Nanobody substitutions against a bacterial uracil-DNA glycosylase-like protein

The target is a bacterial uracil-DNA glycosylase-like domain-containing protein: MQLADKIRACTLCAEHLPLAPKPIIQLDSEAPILIAGQAPGVRAHQAGKPFADASGDRLRQWLGVNEQQFYNPRLFAIAPMGFCYPGTAQHGDLAPREECAVTWREQVLAALPKRQLTLVLGQYAMAYHLPKRYKTLTAAVQDWHSYWPHTLVLPHPSPRNNRWFKRNPWFEQEILPHLQQRVADLL

The starting binder is this nanobody, numbered sequentially along its chain: QVQLQESGGGLVQPGGSLRLSCAASGLTLSRYRVGWFRQAPGKEREFVAMINLVVDVTDYADSVKGRFTISRDNGKNTVYLQMDSLKPEDTAVYYCAASLNDLFDPTSEEYYDSWGQGTQVTVSS

Here is the predicted structure of the unmutated complex.
């Protein structure tokens, strides 16, 4: 039984989730790129596919890929810090369940021996994947040269962050072109 | 539904210490950035300290650096501000605030979504 099948059968957090446990992950040992997200949103949960929402539309644009490429598990591993939809609060989705990463994260990373680029989306993935602490996610994104070309911290692509993108045009102008080239080189 | 309650204010002599508490209900603080702000009479509210509880990163205003320490109690859903070597210019109403936002400058009050009612700190000889 492959690791992804074991993960999809997980019910560890069932008593704490607003909906039935439904782990959303994309994993194949050949993938050169890992997308380390936070947790699936409600639309991703309903669709049974990671990033099947507006956040995913933006992320695919940032990567310069279409849906066929993005959902090819041999190109992109997609492993959020929490695999199940955690619920939604007034100001956004709730945090990923901590137990999820404690149980699975080390095994997921060991299952990706060909990984050459890790995309770290948001503060929860940053807390796990980066050794240095930052006051804000923006500071980590600004410090992208320190981890390039193996790791890149990104703001979450959610439409909730649209005001940030307008205020921080350097992200689209300076970082995204390097990301798109790196991704193209690894496909 | 989110409630923040400050406590621990009071009157203290210069050089003294106080510990402020910010207790939360309706949210789990470990998912938030928590800031302390203060407002002296006739002045604008200003940043004092912040803790990002997700990554345990802190920041302080220059005027309090080395004298104030922000911390958390994991079991009590509470953030503390330990204030040592207090000066008369520290006299103010102290507010705690919380935000899920991890992108914007934590020293700017506009990005905090939930606010407490404030607790008075008076430093007088």
């Amino acid at each position: 039984m492959q690791l992804a099948d074991k993960i999809r059968a997980c019910t560890l957090c069932a008593e704490h989730l607003p909906l039935a446990p439904k782990p959303i992950i994309q994993l194949d040992s050949e993938a050169p790129i890992l997308i380390a997200g936070q947790a699936p949103g409600v639309r991703a949960h309903q669709a049974g596919k990671p990033f099947a929402d507006a956040s995913g539309d933006r992320l695919r644009q940032w990567l310069g890929v279409n849906e066929q490429q993005f959902y090819n598990p041999r190109l992109f591993a997609i492993a959020p810090m929490g695999f199940c939809y955690p619920g939604t609060a007034q100001h956004g989705d709730l945090a990923p369940r901590e137990e999820c990463a404690v149980t699975w994260r080390e095994q997921v990373l060991a299952a990706l021996p060909k990984r050459q680029l890790t995309l770290v989306l948001g503060q929860y993935a940053m807390a796990y994947h980066l050794p240095k602490r930052y006051k804000t996610l923006t500071a980590a994104v600004q410090d992208w040269h320190s981890y390039w070309p193996h790791t890149l911290v990104l703001p979450h692509p959610s439409p909730r962050n649209n005001r940030w993108f307008k205020r921080n045009p350097w992200f689209e102008q300076e970082i995204l072109p390097h990301l798109q080239q790196r991704v193209a080189d690894l496909l | 539904q989110v409630q923040l309650q400050e406590s621990g204010g009071g009157l203290v002599q210069p050089g003294g210490s106080l510990r402020l508490s910010c207790a939360a209900s309706g949210l789990t603080l470990s998912r938030y950035r928590v800031g302390w702000f203060r407002q002296a009479p006739g002045k604008e509210r200003e940043f004092v300290a912040m803790i990002n509880l997700v990554v345990d990163v802190t920041d302080y205003a220059d005027s309090v650096k080395g004298r104030f320490t922000i911390s958390r109690d994991n079991g009590k859903n509470t953030v503390y501000l330990q204030m040592d070597s207090l000066k008369p210019e520290d006299t103010a109403v102290y507010y705690c605030a919380a935000s899920l936002n991890d992108l914007f400058d934590p020293t700017s009050e506009e990005y905090y979504d939930s606010w407490g009612q404030g607790t008075q700190v008076t430093v007088s000889s």

All structures and binding effects described here come from computation, not from measurement.

The first candidate is Val55Gln, in the binder's CDR2, and we'd expect it to bind more strongly than the starting sequence. Valine touches the target's Ala127 and makes a backbone hydrogen bond to Arg133. Glutamine keeps that bond, lies against Arg133 and hydrogen-bonds to the backbone of Tyr134. The binder's Asn52 also picks up hydrogen bonds to this target loop, although its Asp102 gives up some contact with the target's Gln123 and Leu137. A longer, polar side chain seems well suited to the loop's exposed backbone. This candidate becomes the parent sequence.

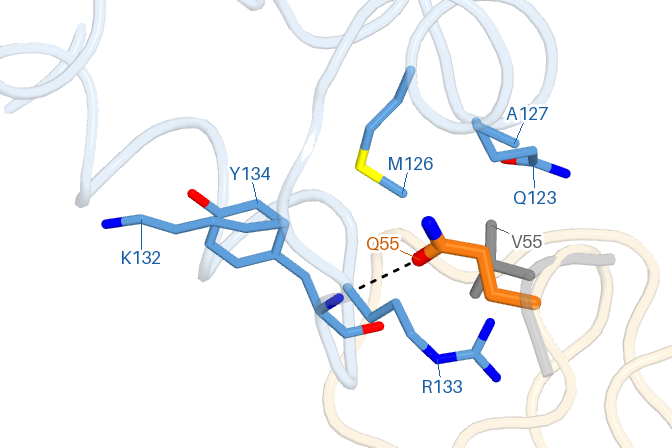
Val55Gln near the target's Ala127, Arg133 and Tyr134, with the old side chain in gray, the new one in orange and target residues in blue. Each close-up shows one of several predicted models, with close polar atoms joined by dashes; the text follows the consensus of the predictions, so the two can differ.

The Phe104Leu change, in CDR3, is predicted to hurt binding badly. Both side chains rest against the target's Trp164, so the local contacts do little to explain the drop. Farther off, the binder's Arg31 loses its salt bridge to the target's Glu98, and its Asn52 loses the bond to the Tyr134 backbone, which may mean the nanobody sits a little differently. Phe104 stays.

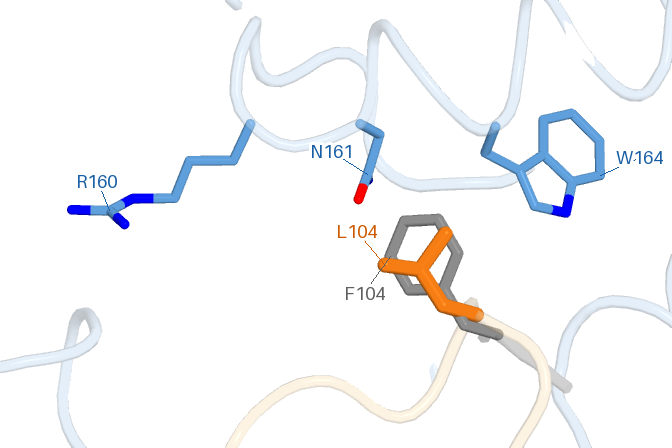
Phe104Leu with the target's Arg160, Asn161 and Trp164.

With Arg31Val, in CDR1, modelled binding trails that of the parent sequence. Arginine touches the target's Ala95 and forms a salt bridge with Glu98, whereas the short, uncharged valine keeps only the Ala95 contact. The binder's Asn52 also lets go of the target backbone, and new contacts from Gln55 and Asp102 evidently do not compensate. The acidic Glu98 appears to favor a long, positively charged partner, and the arginine is retained.

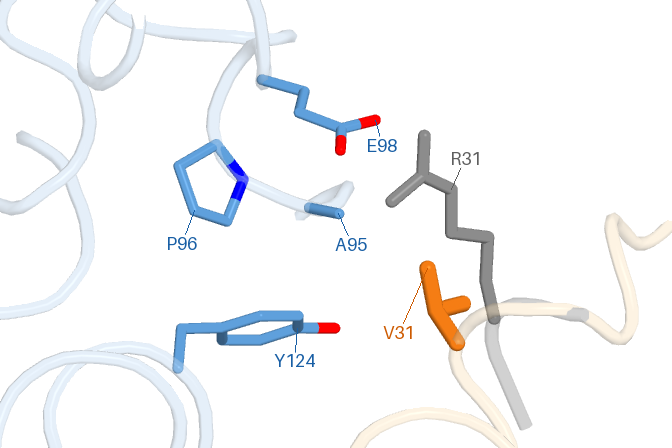
Arg31Val with the target's Ala95, Pro96, Glu98 and Tyr124.

The Asp102Glu variant, altered in CDR3, probably binds far less strongly, going by the prediction. Aspartate lies against the target's Gln123, hydrogen-bonds to it through its own backbone, and pairs backbone to backbone with Leu137. Glutamate preserves the Leu137 pairing and still touches Gln123, but the hydrogen bond to Gln123 goes, as do the binder's links from Arg31 to Glu98 and from Asn52 to Tyr134. Since the charge is unchanged, the likely trouble is extra length where the two main chains come close. The substitution is dropped.

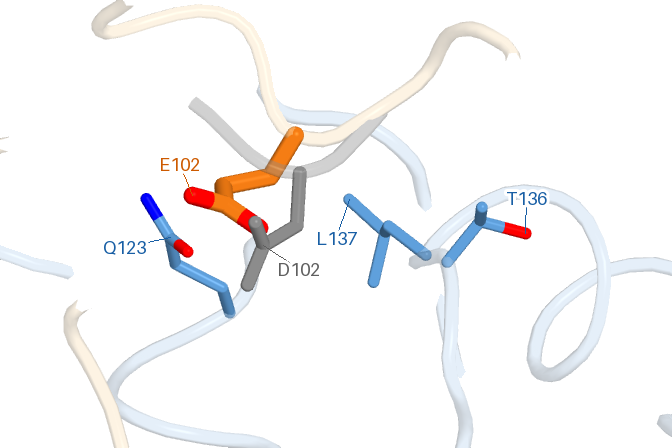
Asp102Glu with the target's Gln123, Thr136 and Leu137.

Next the binder is changed by Asn52Tyr, in CDR2, and what follows for predicted binding is severe impairment. The small asparagine amide hydrogen-bonds to the backbone of the target's Tyr134 and Lys135. With tyrosine there is no reliable model of the complex, so we have no new contacts to inspect. A bulky ring plausibly can neither fit this space nor reproduce the amide's bonding. The parent sequence is unchanged.

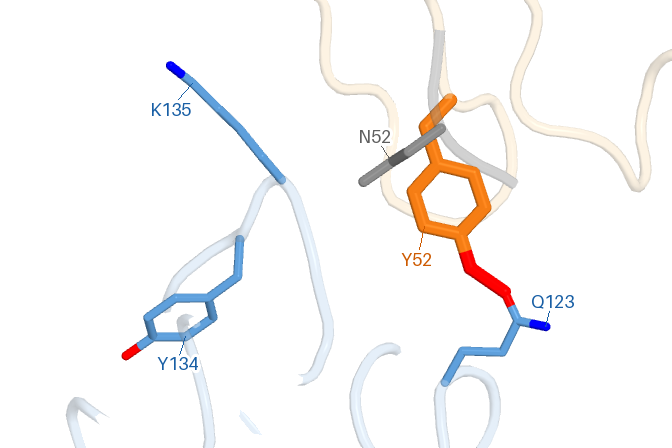
Position 52, the site of Asn52Tyr, with the target's Gln123, Tyr134 and Lys135.

For the Tyr111Phe variant, in CDR3, we'd expect binding to be much weaker than the parent sequence's. Tyrosine leans on the target's Arg163 and hydrogen-bonds to Arg167. Phenylalanine touches both arginines but lacks the hydroxyl, and the hydrogen bond disappears. That suggests this basic helical patch needs a polar partner as well as a ring. The distant Arg31 salt bridge and the bond from Asn52 to the target's Tyr134 are lost here too, so the cost may not be wholly local. Tyr111 is kept.

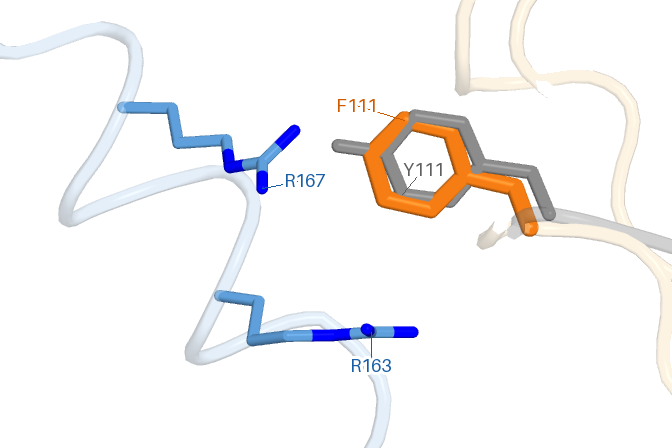
Tyr111Phe with the target's Arg163 and Arg167.

The Val54Leu change, in CDR2, is computed to be about neutral for binding. Leucine covers the same target residues as valine, namely Gln123, Tyr124 and Ala127, and the only loss is a contact between the binder's Leu100 and the target's Gly92. This helix surface seems to accept either aliphatic side chain without rewarding the larger one. Valine remains in the parent sequence.

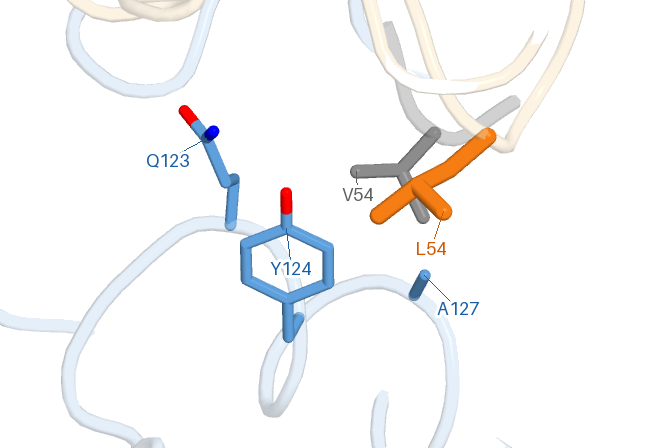
Val54Leu with the target's Gln123, Tyr124 and Ala127.

Predicted binding by the Glu110Tyr variant, in CDR3, falls far behind that of the parent sequence. Glutamate forms salt bridges with the target's Arg163 and Arg167, while the tyrosine variant cannot be placed on the target with any confidence. The simplest reading is that the arginines need a negative countercharge, which a large neutral ring cannot supply. Glu110 stays.

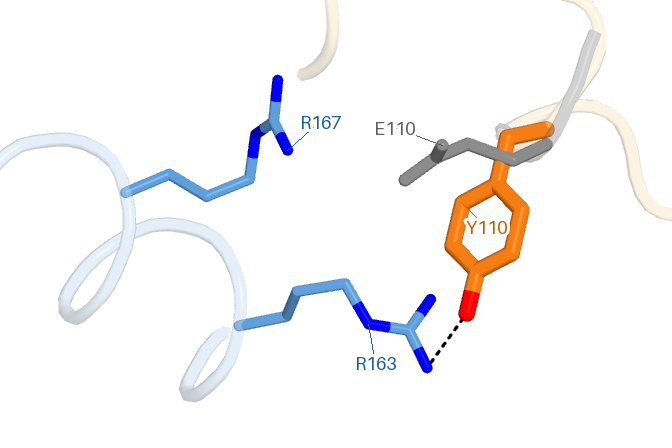
Position 110, the site of Glu110Tyr, with the target's Arg163 and Arg167.

The Leu53Arg variant, in CDR2, is likely to bind much less strongly. Leucine rests against the target's Tyr124, and with arginine the prediction settles on no convincing arrangement. The target's Glu98 is in the neighborhood, but the binder's Arg31 already pairs with it. Another long, positive side chain may simply crowd this corner, though we have no contacts to confirm that. The substitution is not taken forward.

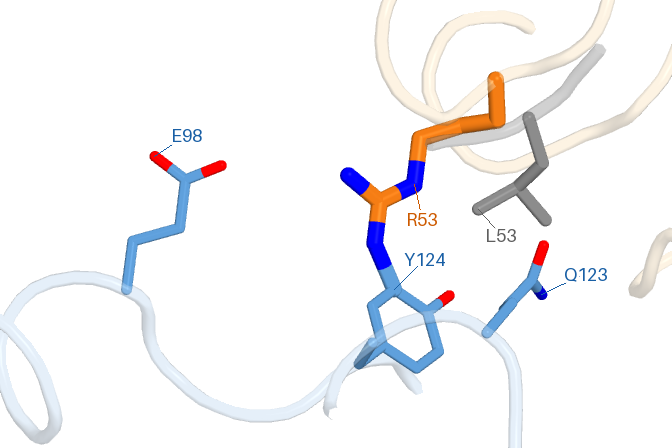
Position 53, the site of Leu53Arg, with the target's Glu98, Gln123 and Tyr124.

The binder is then changed by Leu100Ile + Asp102Tyr, both in CDR3, and the computed result is a large loss of binding. In the parent sequence, Leu100 touches the target's His91 and Gly92 and makes a backbone hydrogen bond to Gln123, while Asp102 bonds to Gln123 and Leu137. The double variant yields no trustworthy complex. Either branching near the main chain at 100 or a large ring at 102 could disturb these close approaches, and this candidate cannot separate the two. Neither is kept.

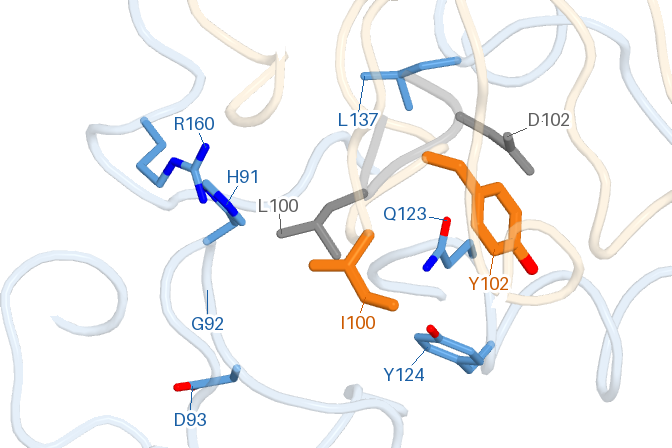
The sites of Leu100Ile + Asp102Tyr, with the target's His91, Gly92, Gln123 and Leu137.

For the Leu53Gly + Ser108Asp variant, which alters CDR2 and CDR3, we'd expect binding to be much stronger than the parent sequence's. Ser108 has no persistent contact with the target, but aspartate there forms a salt bridge with Arg167, adding negative charge to the patch that the binder's Glu110 already engages. Glycine gives up leucine's contact with the target's Tyr124, and the binder's Arg31 now lies against that ring instead. The binder's Leu100 loses its contact with Gly92. Better charge pairing and relief of crowding at 53 are both plausible, the latter in keeping with the arginine result, but neither substitution is tested alone. Both enter the parent sequence, joining Gln55.

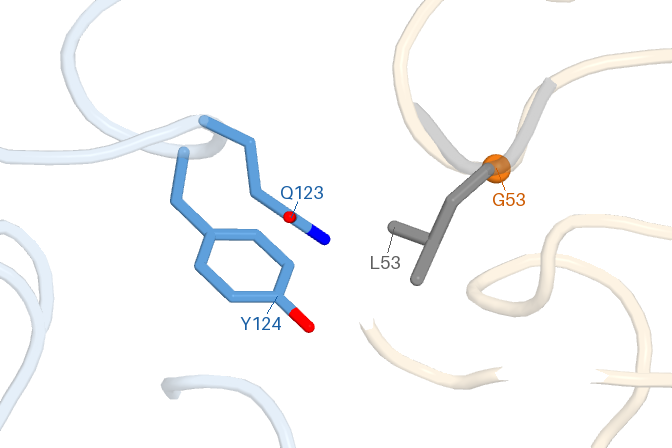
Leu53Gly with the target's Gln123 and Tyr124.

The Phe104Asn change is predicted to make little difference to binding. Where phenylalanine rests on the target's Trp164, asparagine only grazes Trp164 and Thr136. The binder's Leu103 also loses contact with the target's Pro155, and its Tyr111 with Arg163. So a ring at 104 appears dispensable, at least in this parent sequence. The contacts do not tell us why asparagine is tolerated when leucine, tried before Gly53 and Asp108 were present, is so costly. With no gain, Phe104 remains.

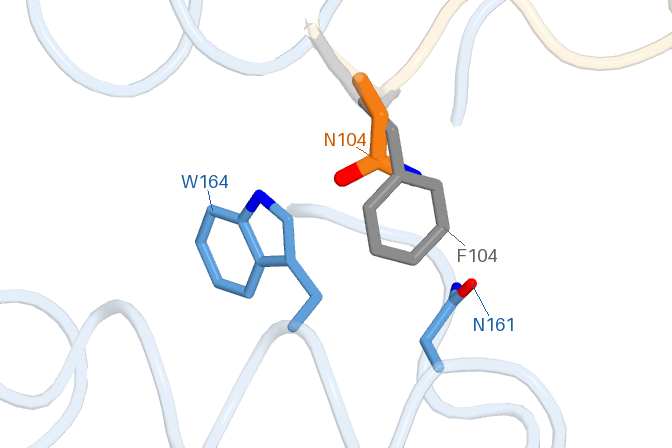
Phe104Asn with the target's Asn161 and Trp164.

With Asp113Ser, in CDR3, computed binding falls short of that of the parent sequence. Both residues touch the target's His91, and the only other difference is a new backbone hydrogen bond from the binder's Arg31 to the target's Tyr124. No lost contact accounts for the decline. The carboxylate may help electrostatically near the histidine, or help shape CDR3, but that is conjecture. Asp113 is retained.

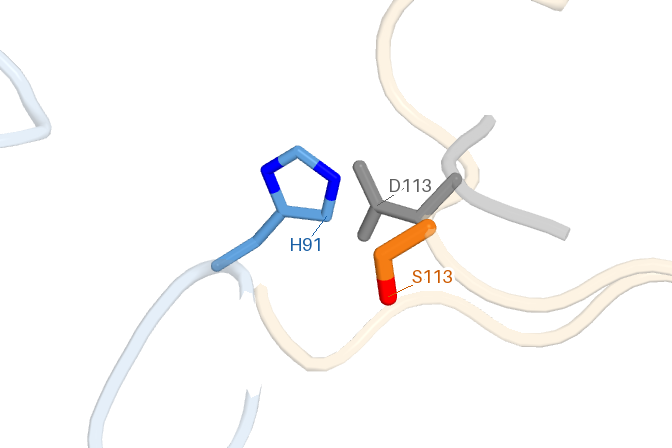
Asp113Ser with the target's His91.

The Phe104Trp + Pro106Tyr variant, in CDR3, probably binds less strongly in the modelled complex. Tryptophan extends the contact at 104 from the target's Trp164 to Arg163 and Arg167, and tyrosine reaches Lys135 as well as the Thr136 that proline touches. Meanwhile the binder's Asn52 loses its hydrogen bond to the Lys135 backbone. The added bulk may displace that bond, or removing proline may loosen CDR3, and we cannot assign the cost to either substitution. Touching more of the target does not in itself improve a design, and the pair is discarded.

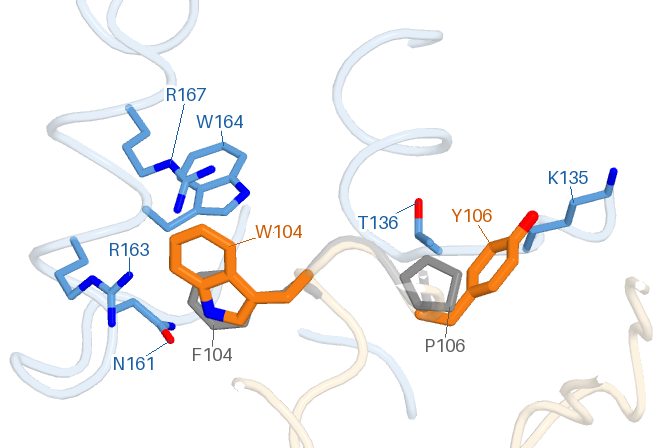
Phe104Trp + Pro106Tyr with the target's Lys135, Thr136, Arg163, Trp164 and Arg167.

Now the binder is changed by Asp102Tyr alone, and the predicted consequence is severe impairment. Tyrosine keeps the backbone pairing with the target's Leu137 and still touches Gln123, but like glutamate it loses the hydrogen bond to Gln123. CDR2 suffers too: Asn52 and Gln55 lose their bonds to the target's Tyr134 backbone, and Val54 parts from Gln123. A new bond from the binder's Arg33 to the Lys135 backbone does not rescue it. Both larger replacements fare badly, which points to a site with little spare room. This substitution may be enough to explain the earlier double variant, leaving Leu100Ile unresolved. Asp102 stays.

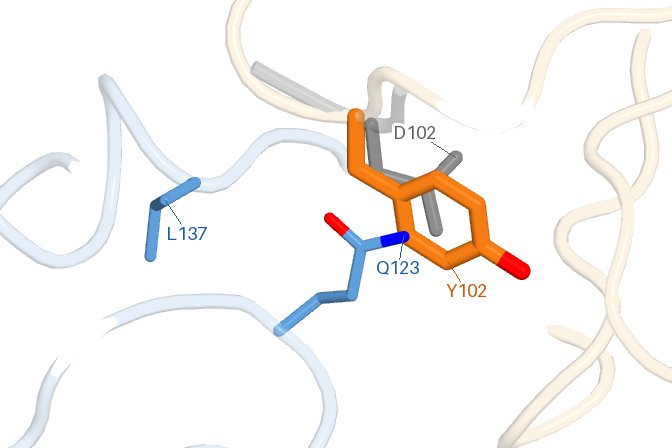
Asp102Tyr with the target's Gln123 and Leu137.

The best design overall carries Leu53Gly + Val55Gln + Ser108Asp. Its interface is modelled with confidence, and it is predicted to bind much more strongly than the starting nanobody.

Its sequence is: QVQLQESGGGLVQPGGSLRLSCAASGLTLSRYRVGWFRQAPGKEREFVAMINGVQDVTDYADSVKGRFTISRDNGKNTVYLQMDSLKPEDTAVYYCAASLNDLFDPTDEEYYDSWGQGTQVTVSS

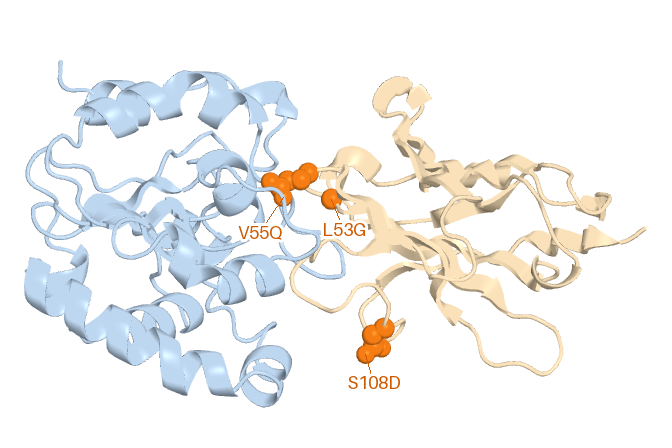
The whole final complex, with the target in pale blue, the binder in pale orange and side chains that differ from the start as orange spheres.

For this target, the predictions favor a binder that complements its charges and satisfies its exposed backbone. The target's Arg163 and Arg167 are best met by Glu110 and the hydroxyl-bearing ring of Tyr111, probably helped by Asp108. The target's Glu98 calls for a long, positive side chain at 31, and its loop from Arg133 to Lys135 for amides, compact at 52 and longer at 55. The short Asp102 suits the close approach to the target's Gln123 and Leu137, and aspartate is preferred to serine at 113. Either valine or leucine serves at 54, while glycine at 53 is favored in combination with Asp108. The binder's Leu103, set among the target's Leu137, Pro155 and Trp164, and its Val57 and Asp59, both against Lys135, also contribute contacts but are never varied.

The predictions argue against enlarging 52 or 102, putting arginine at 53, and removing the charge or hydroxyl that faces the target's arginines. Position 104 follows no simple rule: phenylalanine or asparagine is acceptable, while leucine is disfavored, as is tryptophan combined with tyrosine at 106.